# A nanobody against a Streptomyces acyl carrier protein

How does a binder cover a patch of leucines when that patch is ringed by glutamates and lysines? Nonpolar side chains gain from leaving water, while charged groups pay for it unless they find a partner. This largely helical site posed both problems within a small area.

The target was an acyl carrier protein from Streptomyces, possibly a single domain of a larger chain: MEELRLLPEHERRELVETLVVEEFRSALFMTPQDEFPLDTGFLDMGLTSLRLSEVKLSLEKKLECEISTAALFGHPTAGQLIDHLCA

The starting nanobody was: QVQLQESGGGLVQAGGSLRLSCAASGRTDSIYTMGWFRQAPGKEREFVAAVLWDVDFTYYADSVKGRFTISRDNAKNTVFLQMNSLKPEDTAVYYCAGLTNVLFIVVPEKYNYWGKGTQVTVSS

This is the structural model for those sequences.
Amino acid sequence: MEELRLLPEHERRELVETLVVEEFRSALFMTPQDEFPLDTGFLDMGLTSLRLSEVKLSLEKKLECEISTAALFGHPTAGQLIDHLCA
Amino acid sequence: QVQLQESGGGLVQAGGSLRLSCAASGRTDSIYTMGWFRQAPGKEREFVAAVLWDVDFTYYADSVKGRFTISRDNAKNTVFLQMNSLKPEDTAVYYCAGLTNVLFIVVPEKYNYWGKGTQVTVSS
């Protein structure tokens, strides 16, 4: 994640946010018209454990980082996860 | 193998426009970022613009912001660079490049695949 510091902070956050949101939208089968709630828990949105694991692996691959299960469940909304990944 | 093929370069008067294309072929499923770089004689290769393949994110060098637009056509595995309001200082060989992550989008040394380049010459 430190490698994203080559971008200005605003653009770095925008990149991470766009990536995270799109991975979860895809896992939830959301359409482009659906607004994605950054503050709603993943379980409350109906995400299965299998789908959450797939999102985790995809993000780890694209960001070339490790996202532990503890980090993922300790930040149970997309907004919290984005804040964690940008820290 | 991944192959990148640029086209659309040429000679244009200052103030003019050109549109560059980059067709990607081969095993492209690991490419997450497509970028354009340029190199003028005697200078280092510099970042111009990048687009992520599967999400709506673009980033531009300050020197081209507002004049250049990067876009993609996922159905054709093609990336475009629309260059407007061209200046003599835009003269360079322009390279298309593919990156297998989203981390180093402005760092040429980290890009995994490169095209052969296309010359853009802007006369005053």

All the structures here were predicted, and each effect reflects a computed score for the interface, with nothing measured at the bench. At every step, the variant was compared with the parent, meaning the best design up to that point.

In the starting model, the binder's CDR2 lay along a target helix and the loop before it. Its V55 met target T18, L19 and E22, its F57 met E14 and L15, and its Y59 met L7, P8 and E11. From CDR1, Y32 rested against target K61 and K62. CDR3 spanned the site, reaching from the target's N-terminal leucines across L15 to K62, L63 and E64.

## The helix face and the N-terminal leucines

The first step made the mutation F57G in CDR2, and the variant was far inferior by the score. In the parent, the phenylalanine ring had covered target E14 and L15. Glycine has no side chain with which to replace that cover, and it also makes the backbone more flexible. The variant could not be placed on the target with confidence, so any explanation is an inference, but the loss of nonpolar contact with the helix is the natural one. F57 stayed.

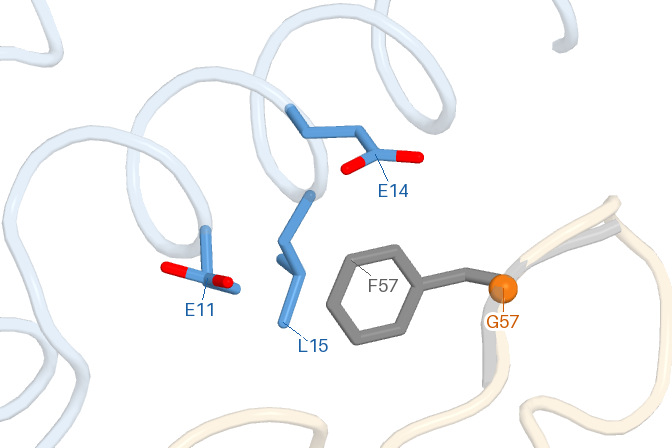
The mutation F57G, laid onto the parent's pose beside target E11, E14 and L15, with the old side chain in gray, the new residue in orange and target residues in blue. Only one of the repeated predictions is pictured each time, with dashes for its possible hydrogen bonds; some don't hold up in repeat predictions, and the text doesn't count them.

The next step paired T100E with F104Y in CDR3, and the score was essentially level with the parent's. Binder T100 had only grazed target E64, and the glutamate that replaced it only grazed K61. Binder F104 had rested on target E3, whereas the tyrosine made faint contact with L4 and E64. Both positions seemed to lie at a tolerant edge, although opposing effects could have cancelled. Neither mutation was kept.

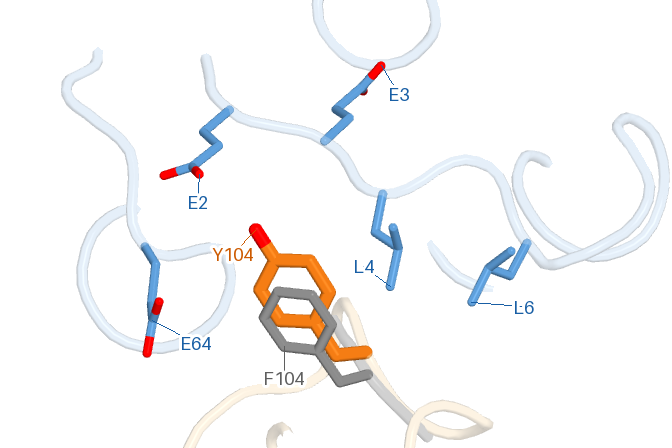
F104Y, with target E2, E3, L4, L6 and E64.

With I105A, also in CDR3, the design proved inferior by the score. The isoleucine had packed against target L7, in the loop leading to the helix. Alanine offers a single methyl group, probably too little to reach that leucine, though there was no reliable pose in which to check. The starting design remained the parent.

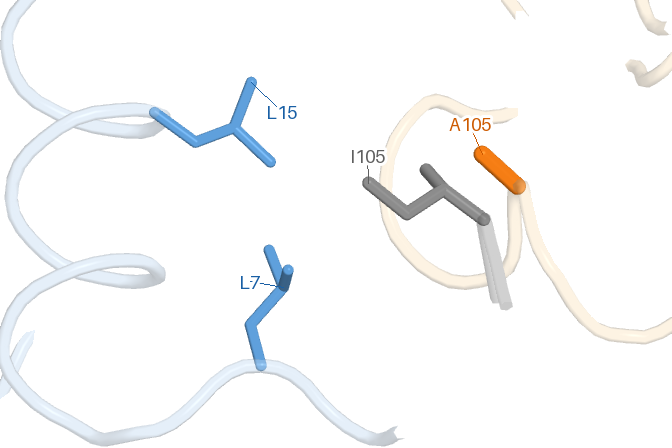
I105A, near target L7 and L15.

Y32T in CDR1 and F57L in CDR2 came together, and the score put the pair far below the parent. Two aromatic rings were removed at once, one from target K61 and K62 and the other from target E14 and L15. Smaller side chains may have covered these surfaces less well, even though leucine is thoroughly hydrophobic. The prediction gave no trustworthy arrangement, and the loss cannot be divided between the two mutations. Both were dropped.

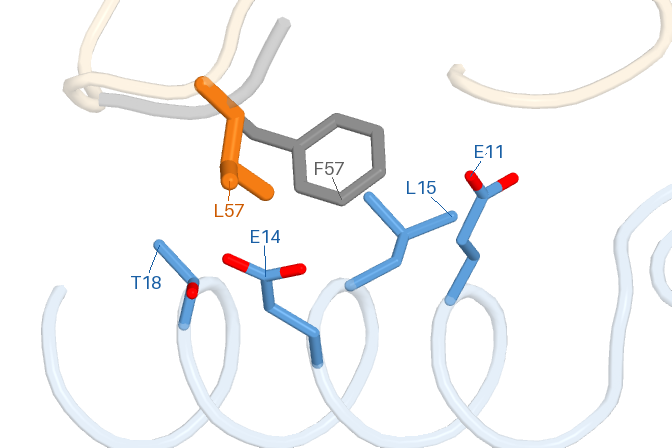
F57L, with target E11, E14, L15 and T18.

## Around target L15

The mutation I105M gave a design that was superior by the score. Methionine kept the contact that isoleucine had made with target L7 and also reached L15. Elsewhere, binder L52 in CDR2 now packed on L15 as well. A longer, unbranched, flexible side chain plausibly fitted between the two target leucines more easily. That reading also fits the alanine result, since the score improved with reach across these three residues. The M105 design became the parent.

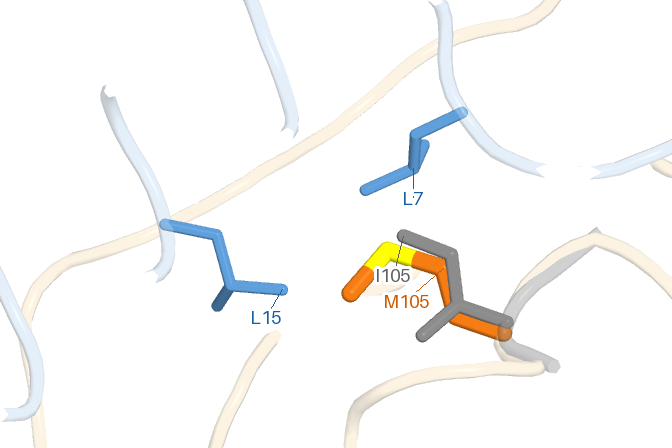
I105M, beside target L7 and L15.

Next came L52F, which was inferior by a wide margin. The parent's leucine had sat against target L15, one aliphatic side chain on another. Phenylalanine is larger, flat and rigid, and it may not have fitted the space between the binder's loops and the helix. No confident complex emerged to confirm such crowding. L52 was retained.

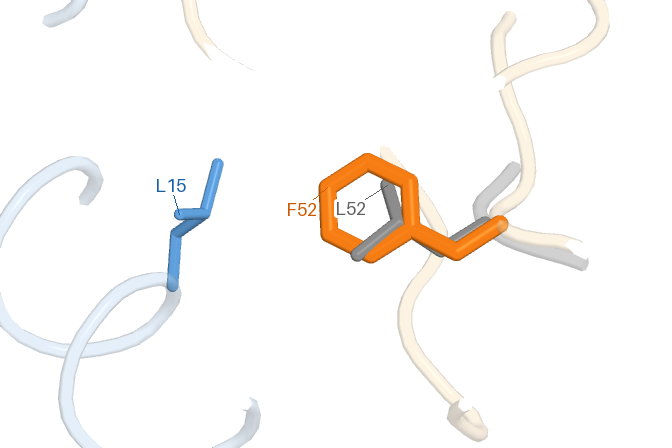
L52F, with target L15.

## CDR1 and the lysine pair

Two CDR1 mutations, I31T and T33V, together made the design superior by the score. Neither position held a steady contact with the target, before or after. The one new contact was elsewhere, between binder V106 and target L7. An effect on the shape or support of the loops is possible, but the contacts do not really explain the gain, and neither mutation was tested alone. Both were carried forward.

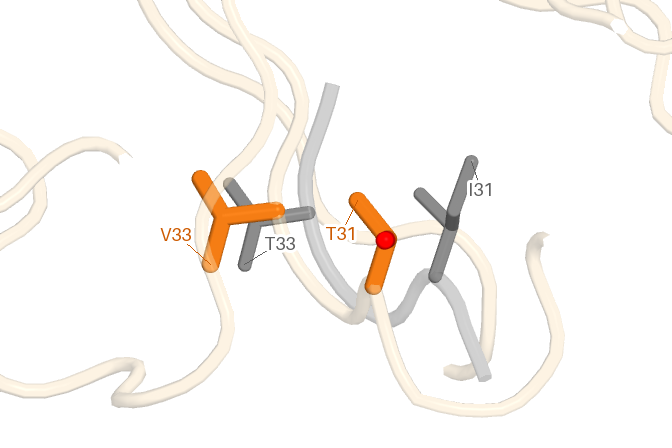
I31T and T33V, with no target residue close enough to be drawn.

The following step combined Y32F in CDR1 with L104 in place of phenylalanine, the mutation F104L, and the score rated it superior to the parent. Binder F32 lay against target K61 and K62 just as the tyrosine had, so that contact did not need the hydroxyl. This makes chemical sense, because lysine carries its charge at the end of a hydrocarbon chain on which a ring can rest.

At binder position 104, the phenylalanine had by then been packing on target L6, which the leucine only brushed. Binder M105 also lost its contact with L15. The score thus improved while some contacts thinned, leaving the cause unclear and neither mutation with sole credit. This variant became the parent.

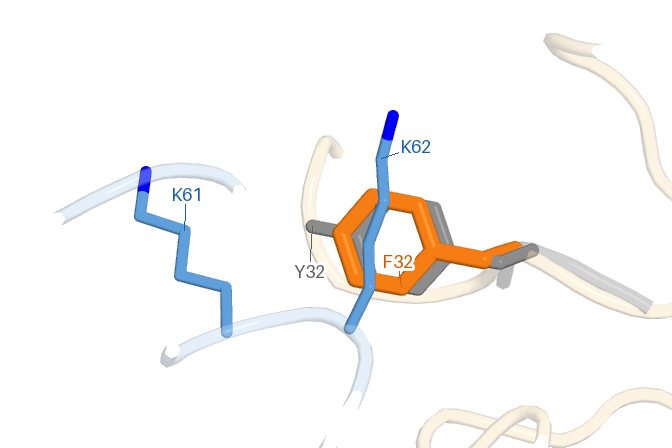
Y32F, beside target K61 and K62.

## CDR3 at the end of the target helix

N101S, in CDR3, came out inferior by the score. The asparagine had hydrogen-bonded both to target E64 and to the backbone of L63. Serine kept the bond and the packing with E64 but lost the backbone bond, and neighbouring binder T100 stopped packing on E64. New contacts appeared, a hydrogen bond from binder S30 to target K61 and packing of binder V102 on target L19, without making up the difference. Asparagine's longer amide probably bridged two partners in a way that a short hydroxyl could not. N101 stayed.

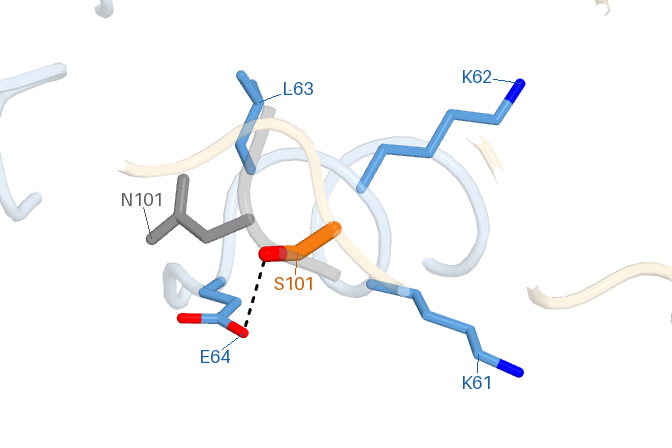
N101S, with target K61, K62, L63 and E64.

When V102I and V106F were introduced together, the result was greatly inferior. In the parent, binder V102 packed on target L15 and K62, and its backbone formed a hydrogen bond with the backbone of K62. Binder V106 lay on target L6. A bond between backbones holds two chains close, so even one added carbon might be hard to accommodate at 102. The much larger ring at 106 could equally have been responsible, and there was no dependable pose to help decide. The parent kept both valines.

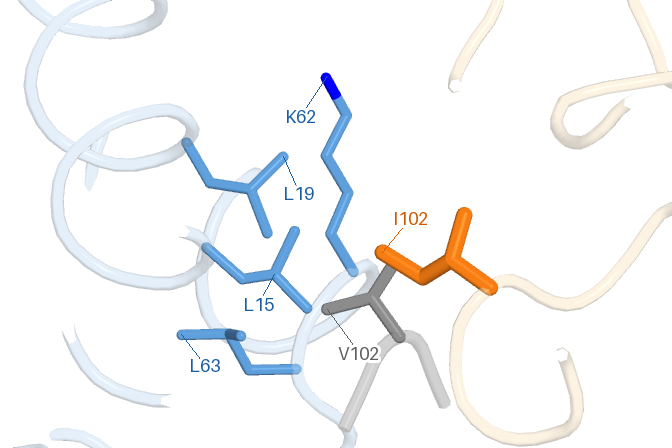
V102I, among target L15, L19, K62 and L63.

## Between target L15 and K62

The CDR2 mutation L52S left the design far inferior by the score. Where leucine had packed on target L15, serine made no steady contact with the target. Binder T100 traded its packing on E64 for a hydrogen bond, and binder K110 reached target L4, but these changes did not compensate. A small polar group presumably left L15 poorly covered. Taken with L52F, this suggested that position 52 needed both nonpolar character and a particular size, and the leucine remained.

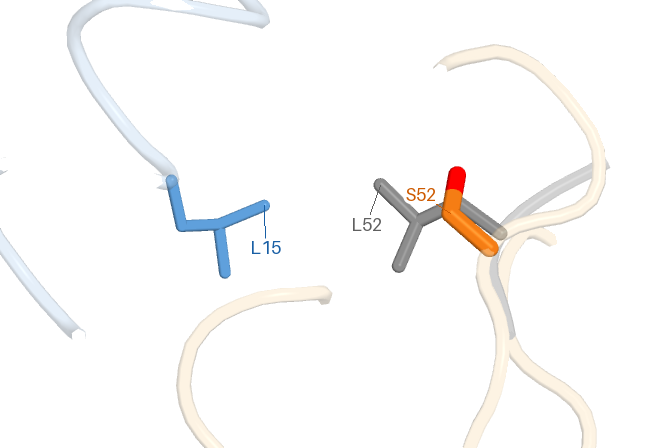
L52S, with target L15.

F32A, in CDR1, scored as inferior to the parent. The ring had spanned target K61 and K62, while alanine touched only K62. Binder T100 shifted its packing from target E64 to K61. Since tyrosine and phenylalanine had each covered both lysines, the breadth of the ring was probably what this position contributed. F32 was kept.

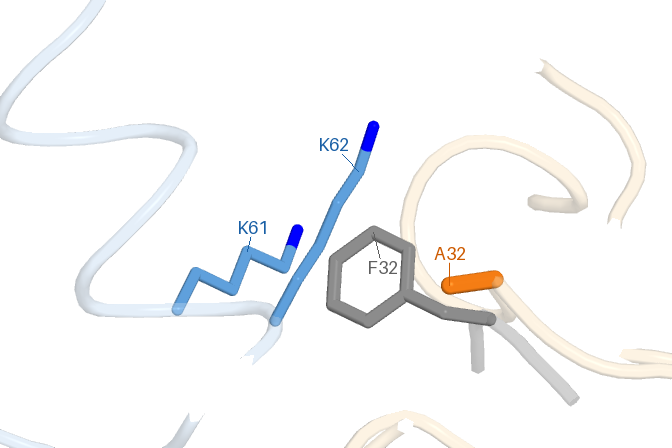
F32A, beside target K61 and K62.

A step combining L52V in CDR2 with V102M in CDR3 was inferior by a large margin. The shorter valine at 52 scarcely reached target L15. Methionine at 102 still packed on L15 and K62 and added L19, but the backbone hydrogen bond to K62 was gone. Binder T100 again exchanged packing on E64 for a hydrogen bond. Either the thinner cover on L15 or the missing backbone bond could account for the decline, and an extra nonpolar contact did not prevent it. Neither mutation went forward.

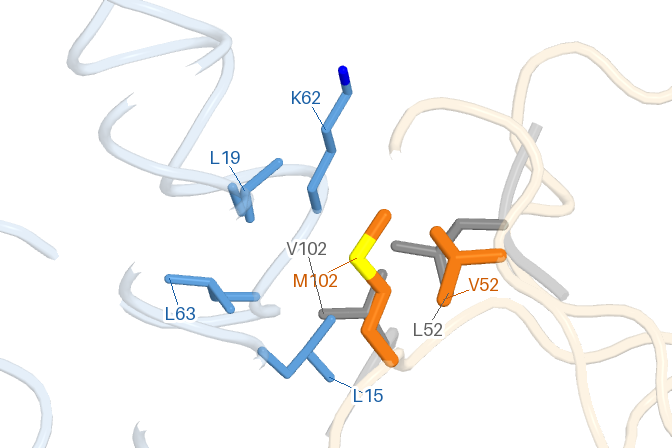
V102M and L52V, with target L15, L19, K62 and L63.

F32W and L103Y followed, and by the score this pair was far inferior. In the parent, binder F32 covered the two target lysines and binder L103 packed on target L63. Both replacements added bulk, and tyrosine also brought a hydroxyl to a contact between leucines. Crowding or an unsatisfied polar group would be reasonable guesses, but the variant had no convincing pose and the mutations were not separated. The parent was unchanged.

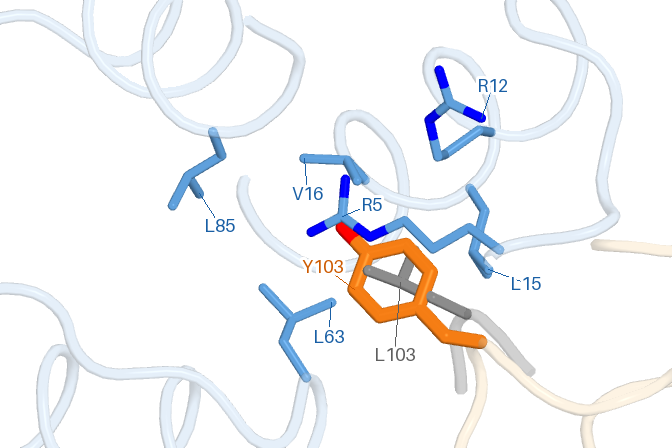
L103Y, with target R5, R12, L15, V16, L63 and L85.

## CDR2 and the charged rim

D54A in CDR2, together with L104Y in CDR3, produced an inferior score. Binder D54 had formed a salt bridge with target K62, whereas alanine made only glancing contact with K62 and E22. Tyrosine at 104 packed on target L6 more fully than leucine had, and binder M105 regained L15. The lost charge pair is the likelier cause, particularly as Y104 had appeared earlier in a variant with a level score. Still, D54A was never tested alone. Both mutations were discarded.

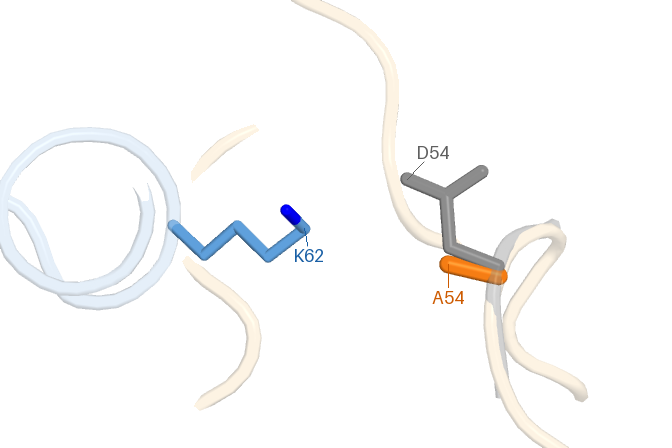
D54A, beside target K62.

The CDR2 mutations L52V and V55G gave a variant far inferior to the parent. Binder V55 had nestled against target T18, L19 and E22, and glycine kept only a trace of contact with T18. Valine at 52 merely skimmed L15 and L19, where leucine had packed on L15. Binder F57 gained target E11 and binder V102 gained L19, yet the helix face probably lost too much close cover. Both variants containing L52V fared badly, though each carried a second mutation that may share the blame. The parent stood.

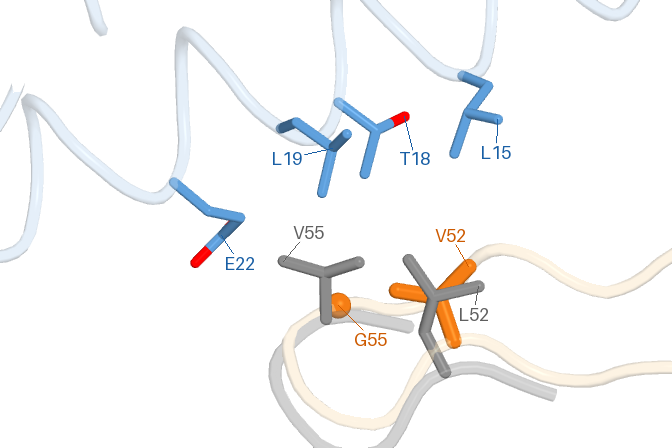
V55G and L52V, with target L15, T18, L19 and E22.

## The interface as a whole

The best design carried I31T, Y32F, T33V, F104L and I105M. It was far superior to the starting nanobody by the score, and its interface was predicted with confidence.

Its sequence was: QVQLQESGGGLVQAGGSLRLSCAASGRTDSTFVMGWFRQAPGKEREFVAAVLWDVDFTYYADSVKGRFTISRDNAKNTVFLQMNSLKPEDTAVYYCAGLTNVLLMVVPEKYNYWGKGTQVTVSS

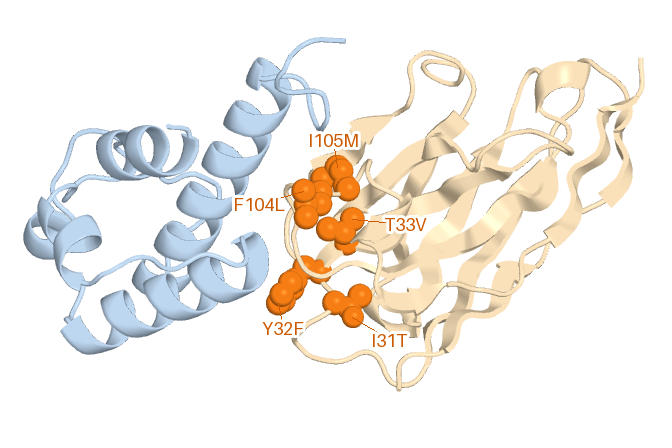
The whole final complex, with the target in pale blue, the binder in pale orange and the side chains that differ from the start as orange spheres.

What did this target want from a binder? The predictions favored closely fitted nonpolar cover around target L15, supplied by binder L52, F57 and V102, with V55 further along the helix. The clearest evidence was for leucine at 52, where both a larger ring and a small polar residue were costly, and for keeping the ring at 57. At the target's N-terminal loop, the predictions preferred the reach of methionine at binder position 105, alongside the contacts made by Y59 and V106.

On the charged rim, they favored a six-membered aromatic ring at binder position 32 across target K61 and K62, and asparagine at 101 to bond with both E64 and the L63 backbone. With less certainty, because the evidence came from paired mutations, they also favored aspartate at 54 opposite K62, leucine at 103 against L63, and a compact residue at 102 that preserved the backbone hydrogen bond.

The changes to avoid, by these predictions, were stripping side chains from the helix face, adding bulk at the tightly fitted centre, and giving up specific polar bonds in exchange for more packing elsewhere.